# Tuning a minibinder against a Halieaceae DUF2846 protein

The target is a DUF2846 domain-containing protein from Halieaceae, and the sequence shown may be a single domain of it.

Target sequence: MSIRSVVVAAAALSAALAYNPVATAAEDAAAPATIIIYRADESIKTSRLRPAIHINGGAVSRLDRDEVLVLERAPGAYTLDSSMPGTEAITLDLKPGATYYVHSELKMRGSQVESTLVEVEEQVARVQQPDIGSAI

Its binding site mixes positive charge with hydrophobic patches. Target K45, R48, R50, R62 and R65 supply the charge, while I44, L49, M84, P85, M108 and V113 offer nonpolar surface. A short target loop presents G110 and S111.

Starting binder, 69 residues: SLSRETIEEALDAFEAWFARRGIEFDFDPDDDDAEEALLALAEDFERNGDFPIPEFSDDARRLWLEALQ

Predicted complex (target, then binder):
């Protein structure tokens, strides 16, 4: 047995401890972003249609008439979609601490339901749906 | 105003119509605006030629169409 074998074992333990603290500290990063998805200004014809909102393919919540949905997500790219057939998905690139506003709108065209998701400016959203101020 | 039986037949028909198209339709006939909502939907469907219930009784269809006026 040699003294050198004991020294190598002690150095290996020190290296393992150094990796763990650095990795943990590096994971505390950017402020979350906020996504506000809302319905407003729809006719009574669509009042009972209840689309499910999907983010990156996963259902998040059903969105009722005049409802405001407030979500927090880590910064990054997200694809928003709806369970309503024919809705075009949108992609948001979320920045740290930023807030994004998405208008989910349903319209009847004859017997067909038209569904859209549109990113809007904050002041547009707050005028259309005053309850956003109460939900945040 | 429409009878509750006619409203319930219409709800079942619209629910089935939307369900065949993958659309969730959640309707409480006791809501304050239930009849107004159904009449507004029925008007659009009738104008489009897509009356949702081929199995409506003649009486139910007549009452429904009269309520649209």
């Amino acid at each position: 047995m040699s003294i050198r074998s004991v020294v190598v074992a002690a150095a290996a333990l020190s290296a393992a401890l150094a990796y763990n603290p650095v990795a943990t500290a590096a994971e505390d990063a950017a402020a979350p972003a906020t996504i506000i998805i809302y319905r407003a200004d729809e006719s009574i014809k669509t009042s009972r249609l209840r689309p499910a909102i999907h983010i990156n393919g996963g259902a998040v919540s059903r969105l009722d008439r005049d409802e405001v949905l407030v979500l927090e997500r880590a910064p990054g790219a997200y694809t928003l979609d709806s369970s309503m057939p024919g809705t075009e998905a949108i992609t948001l690139d979320l920045k740290p601490g930023a807030t994004y506003y998405v208008h989910s709108e349903l319209k009847m065209r004859g017997s067909q339901v038209e569904s859209t998701l549109v990113e809007v400016e904050e002041q547009v959203a707050r005028v259309q749906q005053p309850d956003i101020g109460s939900a945040i | 105003s429409l009878s509750r039986e006619t409203i319930e037949e219409a709800l079942d028909a619209f629910e089935a119509w939307f369900a065949r198209r993958g659309i969730e339709f959640d309707f409480d006939p006791d809501d304050d605006d239930a009849e107004e909502a159904l009449l507004a939907l029925a008007e659009d469907f009738e104008r489009n030629g897509d009356f949702p219930i081929p199995e409506f009784s003649d009486d139910a269809r007549r009452l429904w169409l009269e309520a649209l006026q």

The binder meets this site with its first two helices and the loops that follow them. All structures and binding effects here are computed, not measured. Each round makes one change to the working design, the best binder so far.

## 1. Binder position 48

With N to S at position 48, does the binder still hold onto the target as well as before?

Prediction: Yes, and even better. In helix 2, binder N48 rests against target G110 and hydrogen-bonds to target S111. Serine keeps only the G110 contact. Binder D26 also loses its salt bridge to target R50, and binder D31 its packing against target R48. A smaller side chain may sit more easily beside the target loop, but the contacts do not explain the gain. S48 is carried forward.

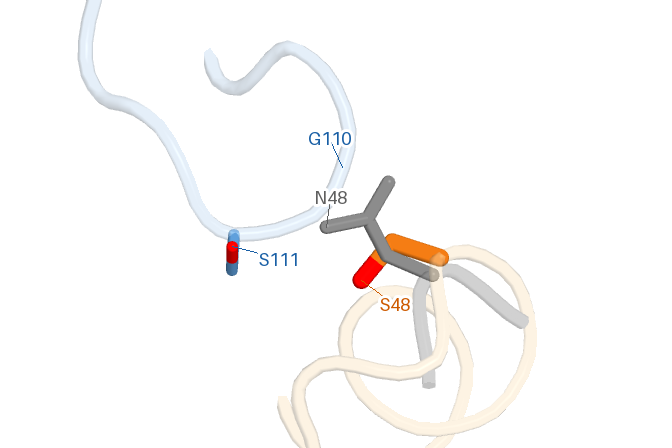
N to S at position 48 beside target G110 and S111, with the old side chain gray, the new one orange and target residues blue. These views use one predicted model apiece and draw its polar contacts as dashes; the text counts only contacts that most of the models share.

## 2. Binder position 27

If the binder carried F to P at position 27, would its binding get stronger?

Prediction: No, it would weaken sharply. Binder F27 lies against target R48 from the loop after helix 1, and the proline variant has no reliable bound structure. Proline restricts the backbone, which may disturb the neighboring backbone hydrogen bond between binder D26 and target R48.

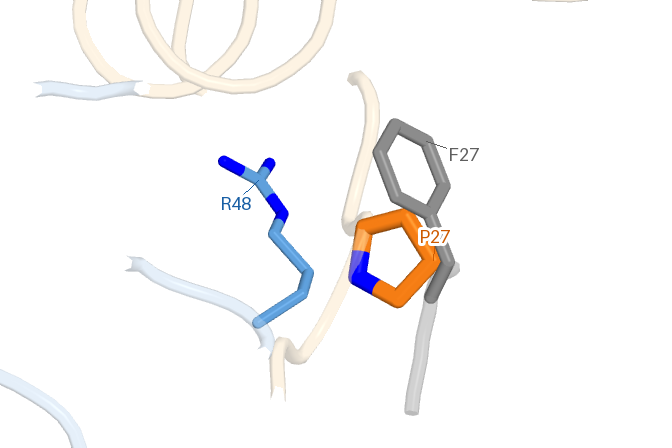
F to P at position 27, overlaid on the working design's pose, with target R48.

## 3. Binder position 45

What does F to Y at position 45 do to the strength of the complex?

Prediction: It weakens it greatly. Binder F45, in helix 2, presses against target S111. Tyrosine adds only a hydroxyl, yet the variant cannot be placed on the target with confidence. The ring may occupy a snug space with no room or partner for that group.

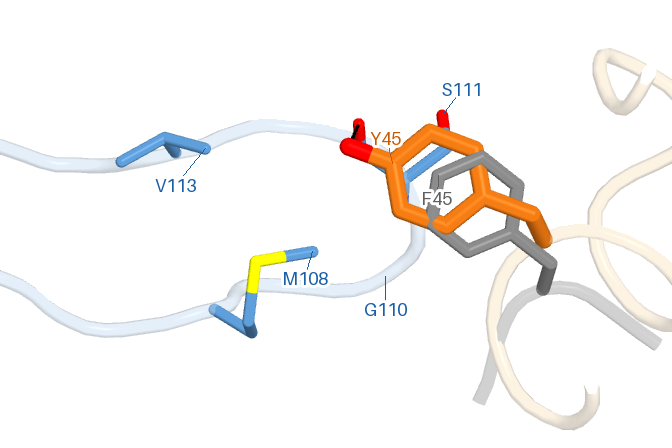
F to Y at position 45, with target M108, G110, S111 and V113.

## 4. Binder position 24

Rank E to W at position 24 against the working design: which binds more strongly?

Prediction: The working design does. Its loop residue E24 forms salt bridges with target R50 and R62, plus a backbone hydrogen bond with R50. Tryptophan keeps the backbone bond and lies against both arginines, but cannot pair with their charges. Elsewhere, binder D31 regains its packing with target R48, and binder I23 loses target V113. Charge pairing seems to be worth more here than a broad ring.

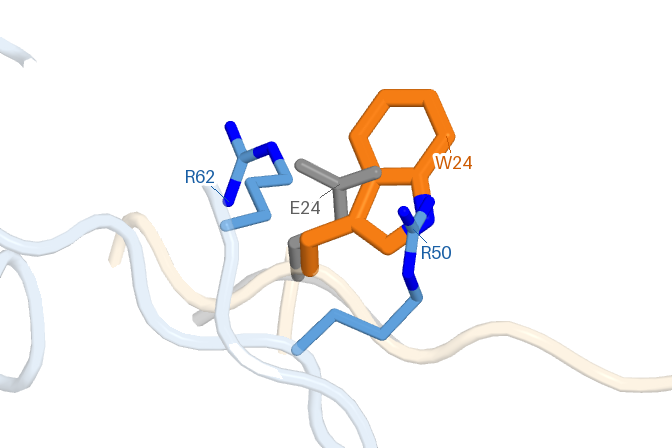
E to W at position 24, with target R50 and R62.

## 5. Binder position 45

What's the binding verdict on F to A at position 45?

Prediction: Unfavorable, with much weaker binding. Alanine removes the ring that meets target S111, and no dependable complex emerges. A lone methyl group probably leaves a gap between binder helix 2 and the target loop.

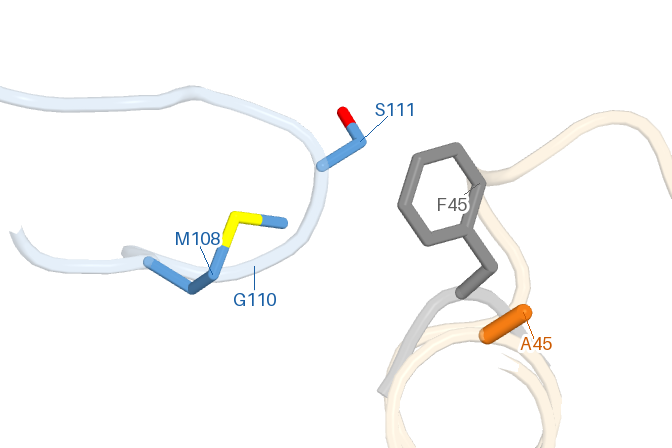
F to A at position 45, with target M108, G110 and S111.

## 6. Binder position 45

Does the variant with F to M at position 45 hold onto the target as well as before?

Prediction: No, it holds on far less well. Methionine is hydrophobic and fairly large, but with it replacing the ring against target S111, the binding mode becomes uncertain. Together with tyrosine and alanine, this suggests that the position depends on phenylalanine's particular shape.

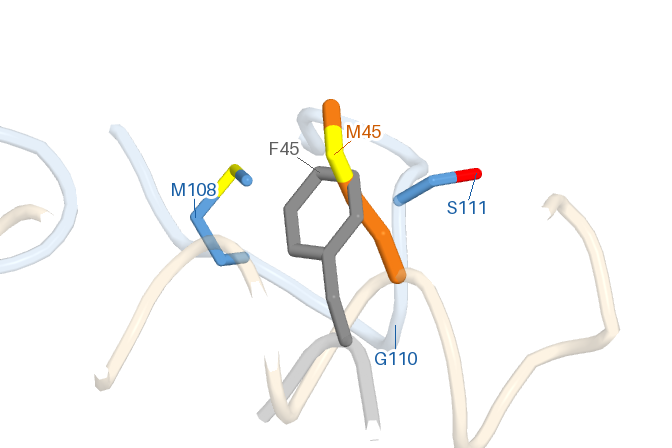
F to M at position 45, with target M108, G110 and S111.

## 7. Binder position 50

Would D to N at position 50 make binding stronger?

Prediction: No, it would weaken instead. Binder D50, in the loop after helix 2, touches and hydrogen-bonds to target S111, and asparagine does both too. Meanwhile, binder F45 gains contact with target M108 and binder I23 loses target V113. A charged carboxylate may accept the hydrogen bond better than a neutral amide, though the contacts alone do not settle this.

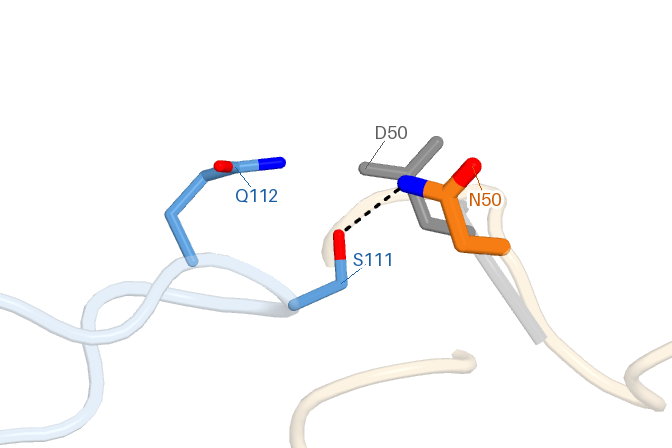
D to N at position 50, with target S111 and Q112.

## 8. Binder position 41

How does L to M at position 41 affect the strength of the complex?

Prediction: It weakens it. From helix 2, binder L41 reaches both target K45 and M108, whereas methionine reaches only K45. Binder F45 picks up a contact with M108, apparently without making up the difference. Branched leucine probably fills this space better than a slender, flexible chain.

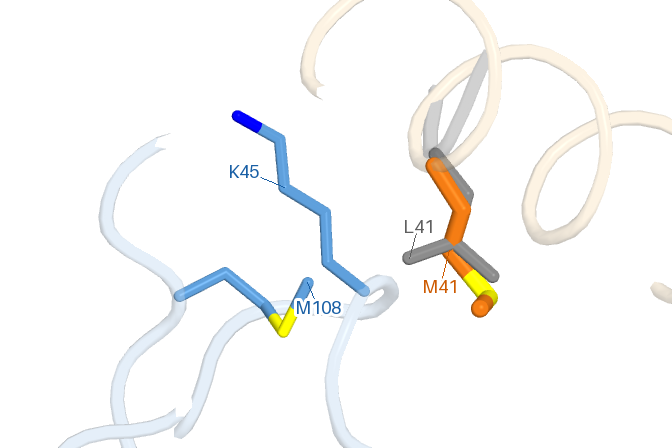
L to M at position 41, with target K45 and M108.

## 9. Binder position 50

Which binds more strongly, the variant with D to Y at position 50 or the working design?

Prediction: The working design, by a wide margin. A bulky ring replaces the short acid that bonds to target S111, and the variant finds no convincing placement. Crowding and the loss of the carboxylate could both contribute.

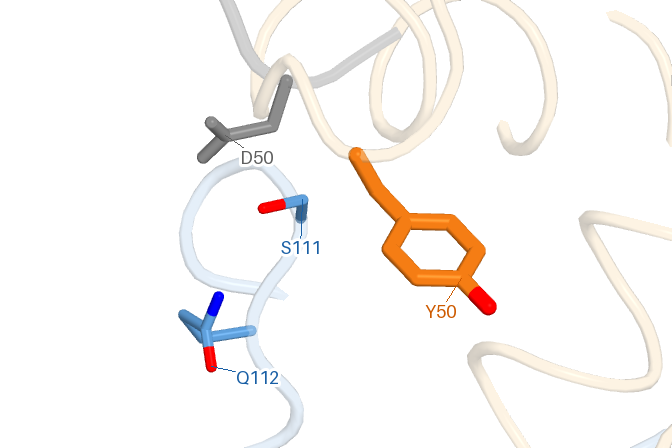
D to Y at position 50, overlaid on the working design's pose, with target S111 and Q112.

## 10. Binder position 50

What's the binding verdict on D to I at position 50?

Prediction: Strongly unfavorable. Isoleucine's side chain cannot hydrogen-bond to target S111, and the modelled complex is unreliable. Of the replacements tried here, asparagine costs least, which points to a need for a small polar group, preferably charged.

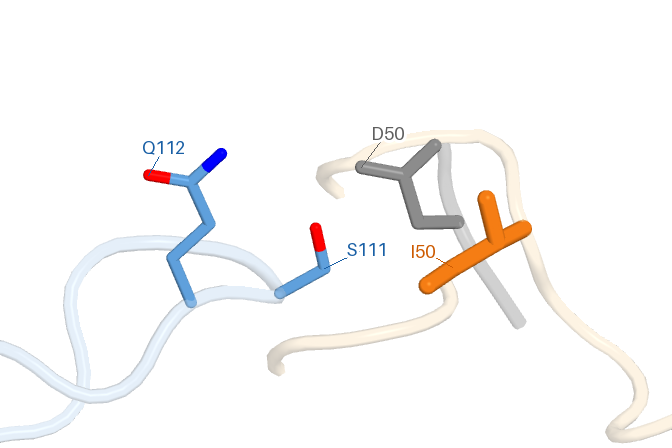
D to I at position 50, with target S111 and Q112.

## 11. Binder position 23

With I to W at position 23, does the binder keep its hold on the target?

Prediction: No, its hold is much weaker. Binder I23, in the loop after helix 1, nestles among target M84, P85 and V113. The tryptophan variant has no well-defined bound arrangement. Both residues are hydrophobic, so the likely problem is that the double ring is too large for this patch.

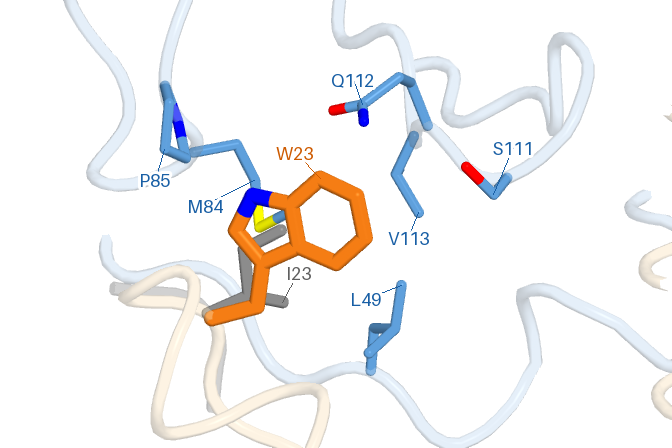
I to W at position 23, with target residues including L49, M84, P85 and V113.

## 12. Binder position 34

If the binder carried A to K at position 34, would it bind more tightly?

Prediction: No, it would bind far more weakly. Binder A34, in helix 2, only grazes target R48, and the lysine variant's placement is uncertain. A long, positive side chain may crowd and repel the arginine, so even a marginal contact can be sensitive to change.

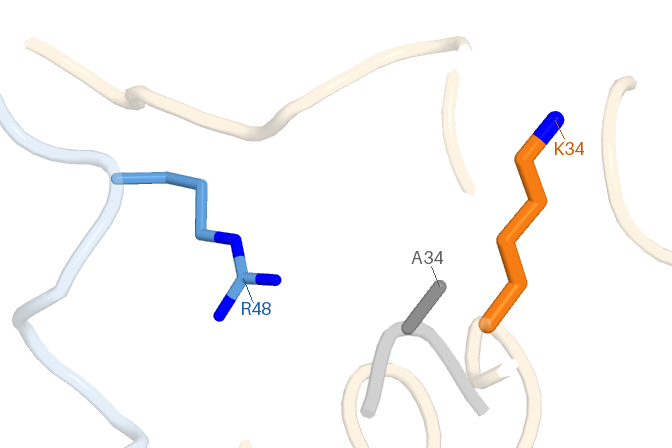
A to K at position 34, overlaid on the working design's pose, with target R48.

## 13. Binder position 40

What does A to W at position 40 do to the strength of the complex?

Prediction: It weakens it. Binder A40 sits against target K45, while the tryptophan model is too uncertain to supply contacts. A small residue may be what lets helix 2 approach the target closely here.

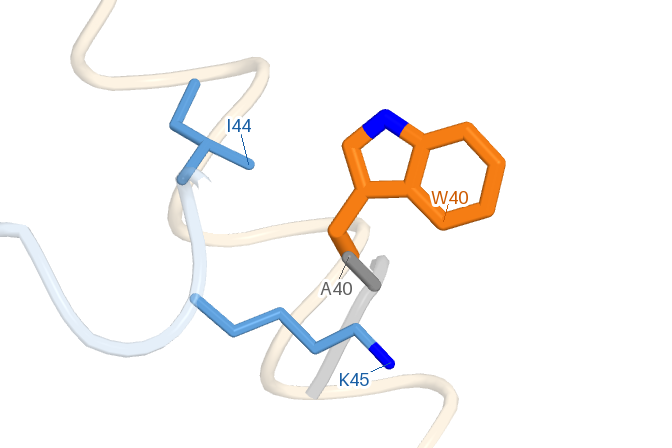
A to W at position 40, with target I44 and K45.

## 14. Binder position 18

Rank F to Q at position 18 against the working design: which binds more strongly?

Prediction: The working design is far stronger. Binder F18, in helix 1, makes a hydrophobic contact with target L49. With glutamine there is no trustworthy docked structure, plausibly because a polar amide covers leucine poorly and gives the helix less support.

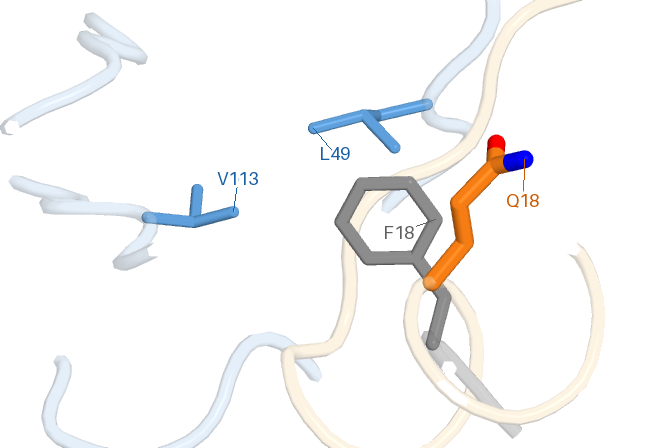
F to Q at position 18, overlaid on the working design's pose, with target L49 and V113.

## 15. Binder position 27

What's the binding verdict on F to E at position 27?

Prediction: Unfavorable, with a large loss. Trading the ring against target R48 for an acid might seem to offer a salt bridge, but no credible complex results. Binder D26, D28, D31 and D33 already make this stretch acidic, and another negative charge may destabilize the loop.

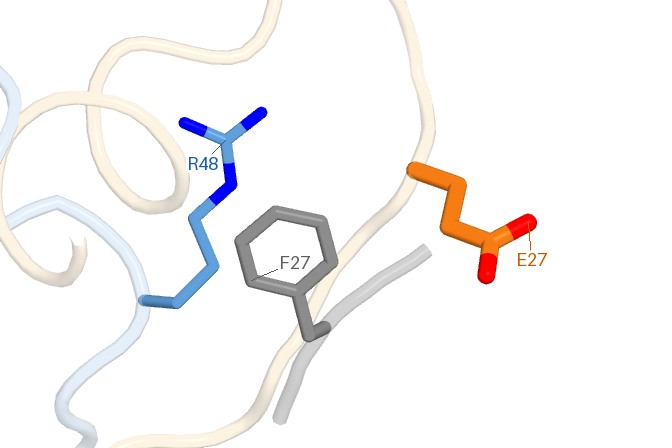
F to E at position 27, overlaid on the working design's pose, with target R48.

## 16. Binder position 27

With F to Q at position 27, does the binder still hold on as well as before?

Prediction: Yes, and far better. Glutamine only brushes target R48, where phenylalanine lay against it. However, binder L11 and D26 now pack against that arginine, and D26 gains another hydrogen bond to it involving the backbone, although binder D33 loses its salt bridge to R48. Removing the ring may let the arginine settle closer, and glutamine would allow this without proline's rigidity or glutamate's charge. Q27 joins S48 in the working design.

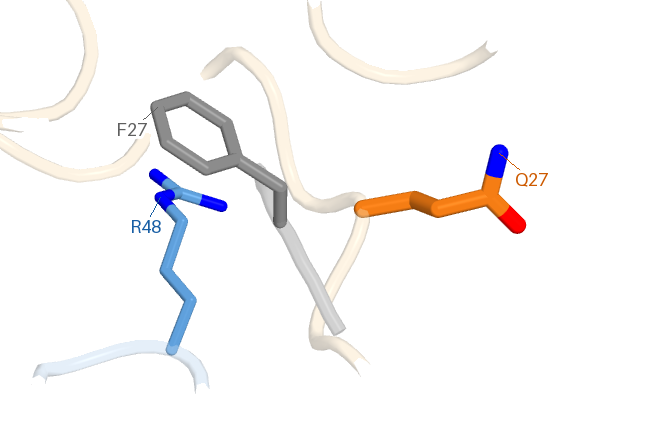
F to Q at position 27, with target R48.

## 17. Binder position 64

If the binder carried W to I at position 64, would its binding get stronger?

Prediction: Yes, it would. This position lies in helix 3, and neither residue makes lasting contact with the target, so the contacts offer no explanation. An indirect effect on the binder's own packing is possible. I64 is carried forward.

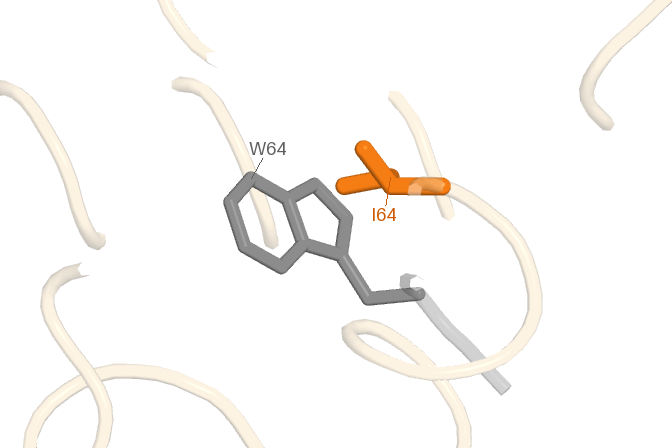
W to I at position 64, with no target residue close enough to be drawn.

## 18. Binder position 37

What does A to S at position 37 do to the strength of the complex?

Prediction: Nothing notable. In helix 2, serine keeps alanine's contact with target I44 and adds a hydrogen bond to target R48, while binder L41 loses contact with target K45. The gain and loss may cancel, or the new bond may merely replace one with water. The working design keeps A37.

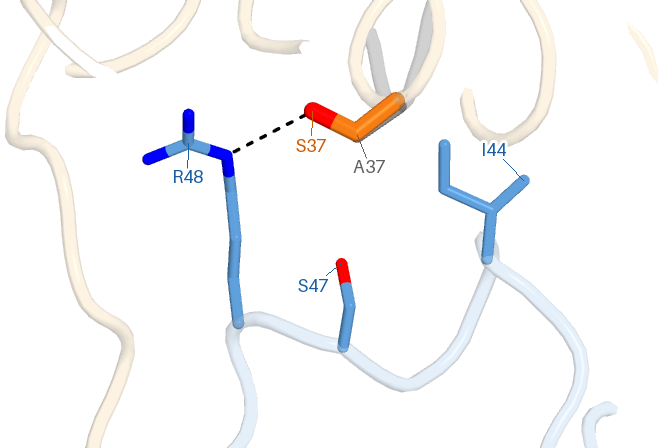
A to S at position 37, with target I44, S47 and R48.

## 19. Binder position 25

Which binds more strongly, the variant with F to E at position 25 or the working design?

Prediction: The working design, by far. Binder F25 lies against target R48, between the two loop residues that pair with the target's backbone. With glutamate, the binder has no reliable placement. The ring probably braces this segment in a way that an added acid cannot.

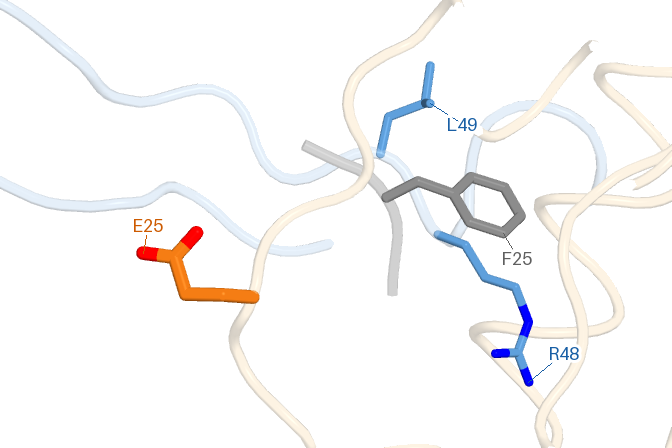
F to E at position 25, overlaid on the working design's pose, with target R48 and L49.

## The resulting design

The best design combines N to S at position 48, F to Q at position 27 and W to I at position 64. It is predicted to bind far better than the start, with a confidently modelled interface.

Final sequence: SLSRETIEEALDAFEAWFARRGIEFDQDPDDDDAEEALLALAEDFERSGDFPIPEFSDDARRLILEALQ

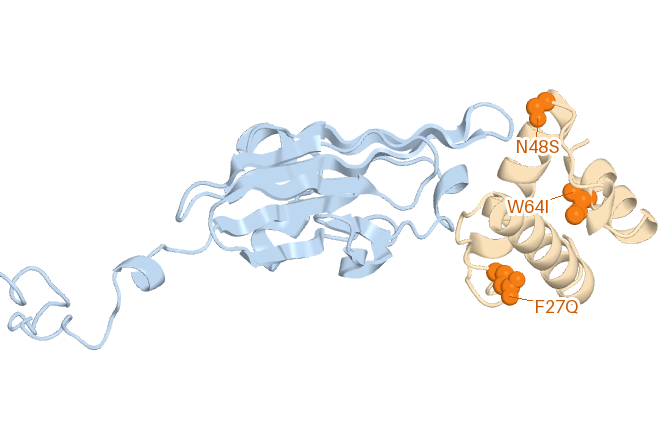
The whole final complex, with the target pale blue, the binder pale orange and side chains that differ from the start as orange spheres.

## What this target wants from a binder

The predictions favor a binder loop that pairs its backbone with target R50 and R48 through positions 24 and 26. They favor an acid at 24 for target R50 and R62, phenylalanine at 25, and neutral glutamine at 27. In that arrangement, binder L11, F25, D26, D28 and D31 all engage target R48.

Hydrophobic contacts appear to need particular shapes: binder F18 for target L49, I23 for target M84 and P85, L41 for target K45 and M108, and F45 for target S111. Beside target G110 and S111, the predictions prefer serine at binder position 48 and aspartate at 50. Small residues suit binder positions 34, 37 and 40, and isoleucine outranks tryptophan at 64, away from the interface.

On the binder, the predictions argue against tryptophan at 23, 24 or 40, proline at 27, lysine at 34, and every tested replacement of F45 or D50. They also disfavor glutamate at 25 or 27, so even this positively charged site appears to welcome acids only in particular places.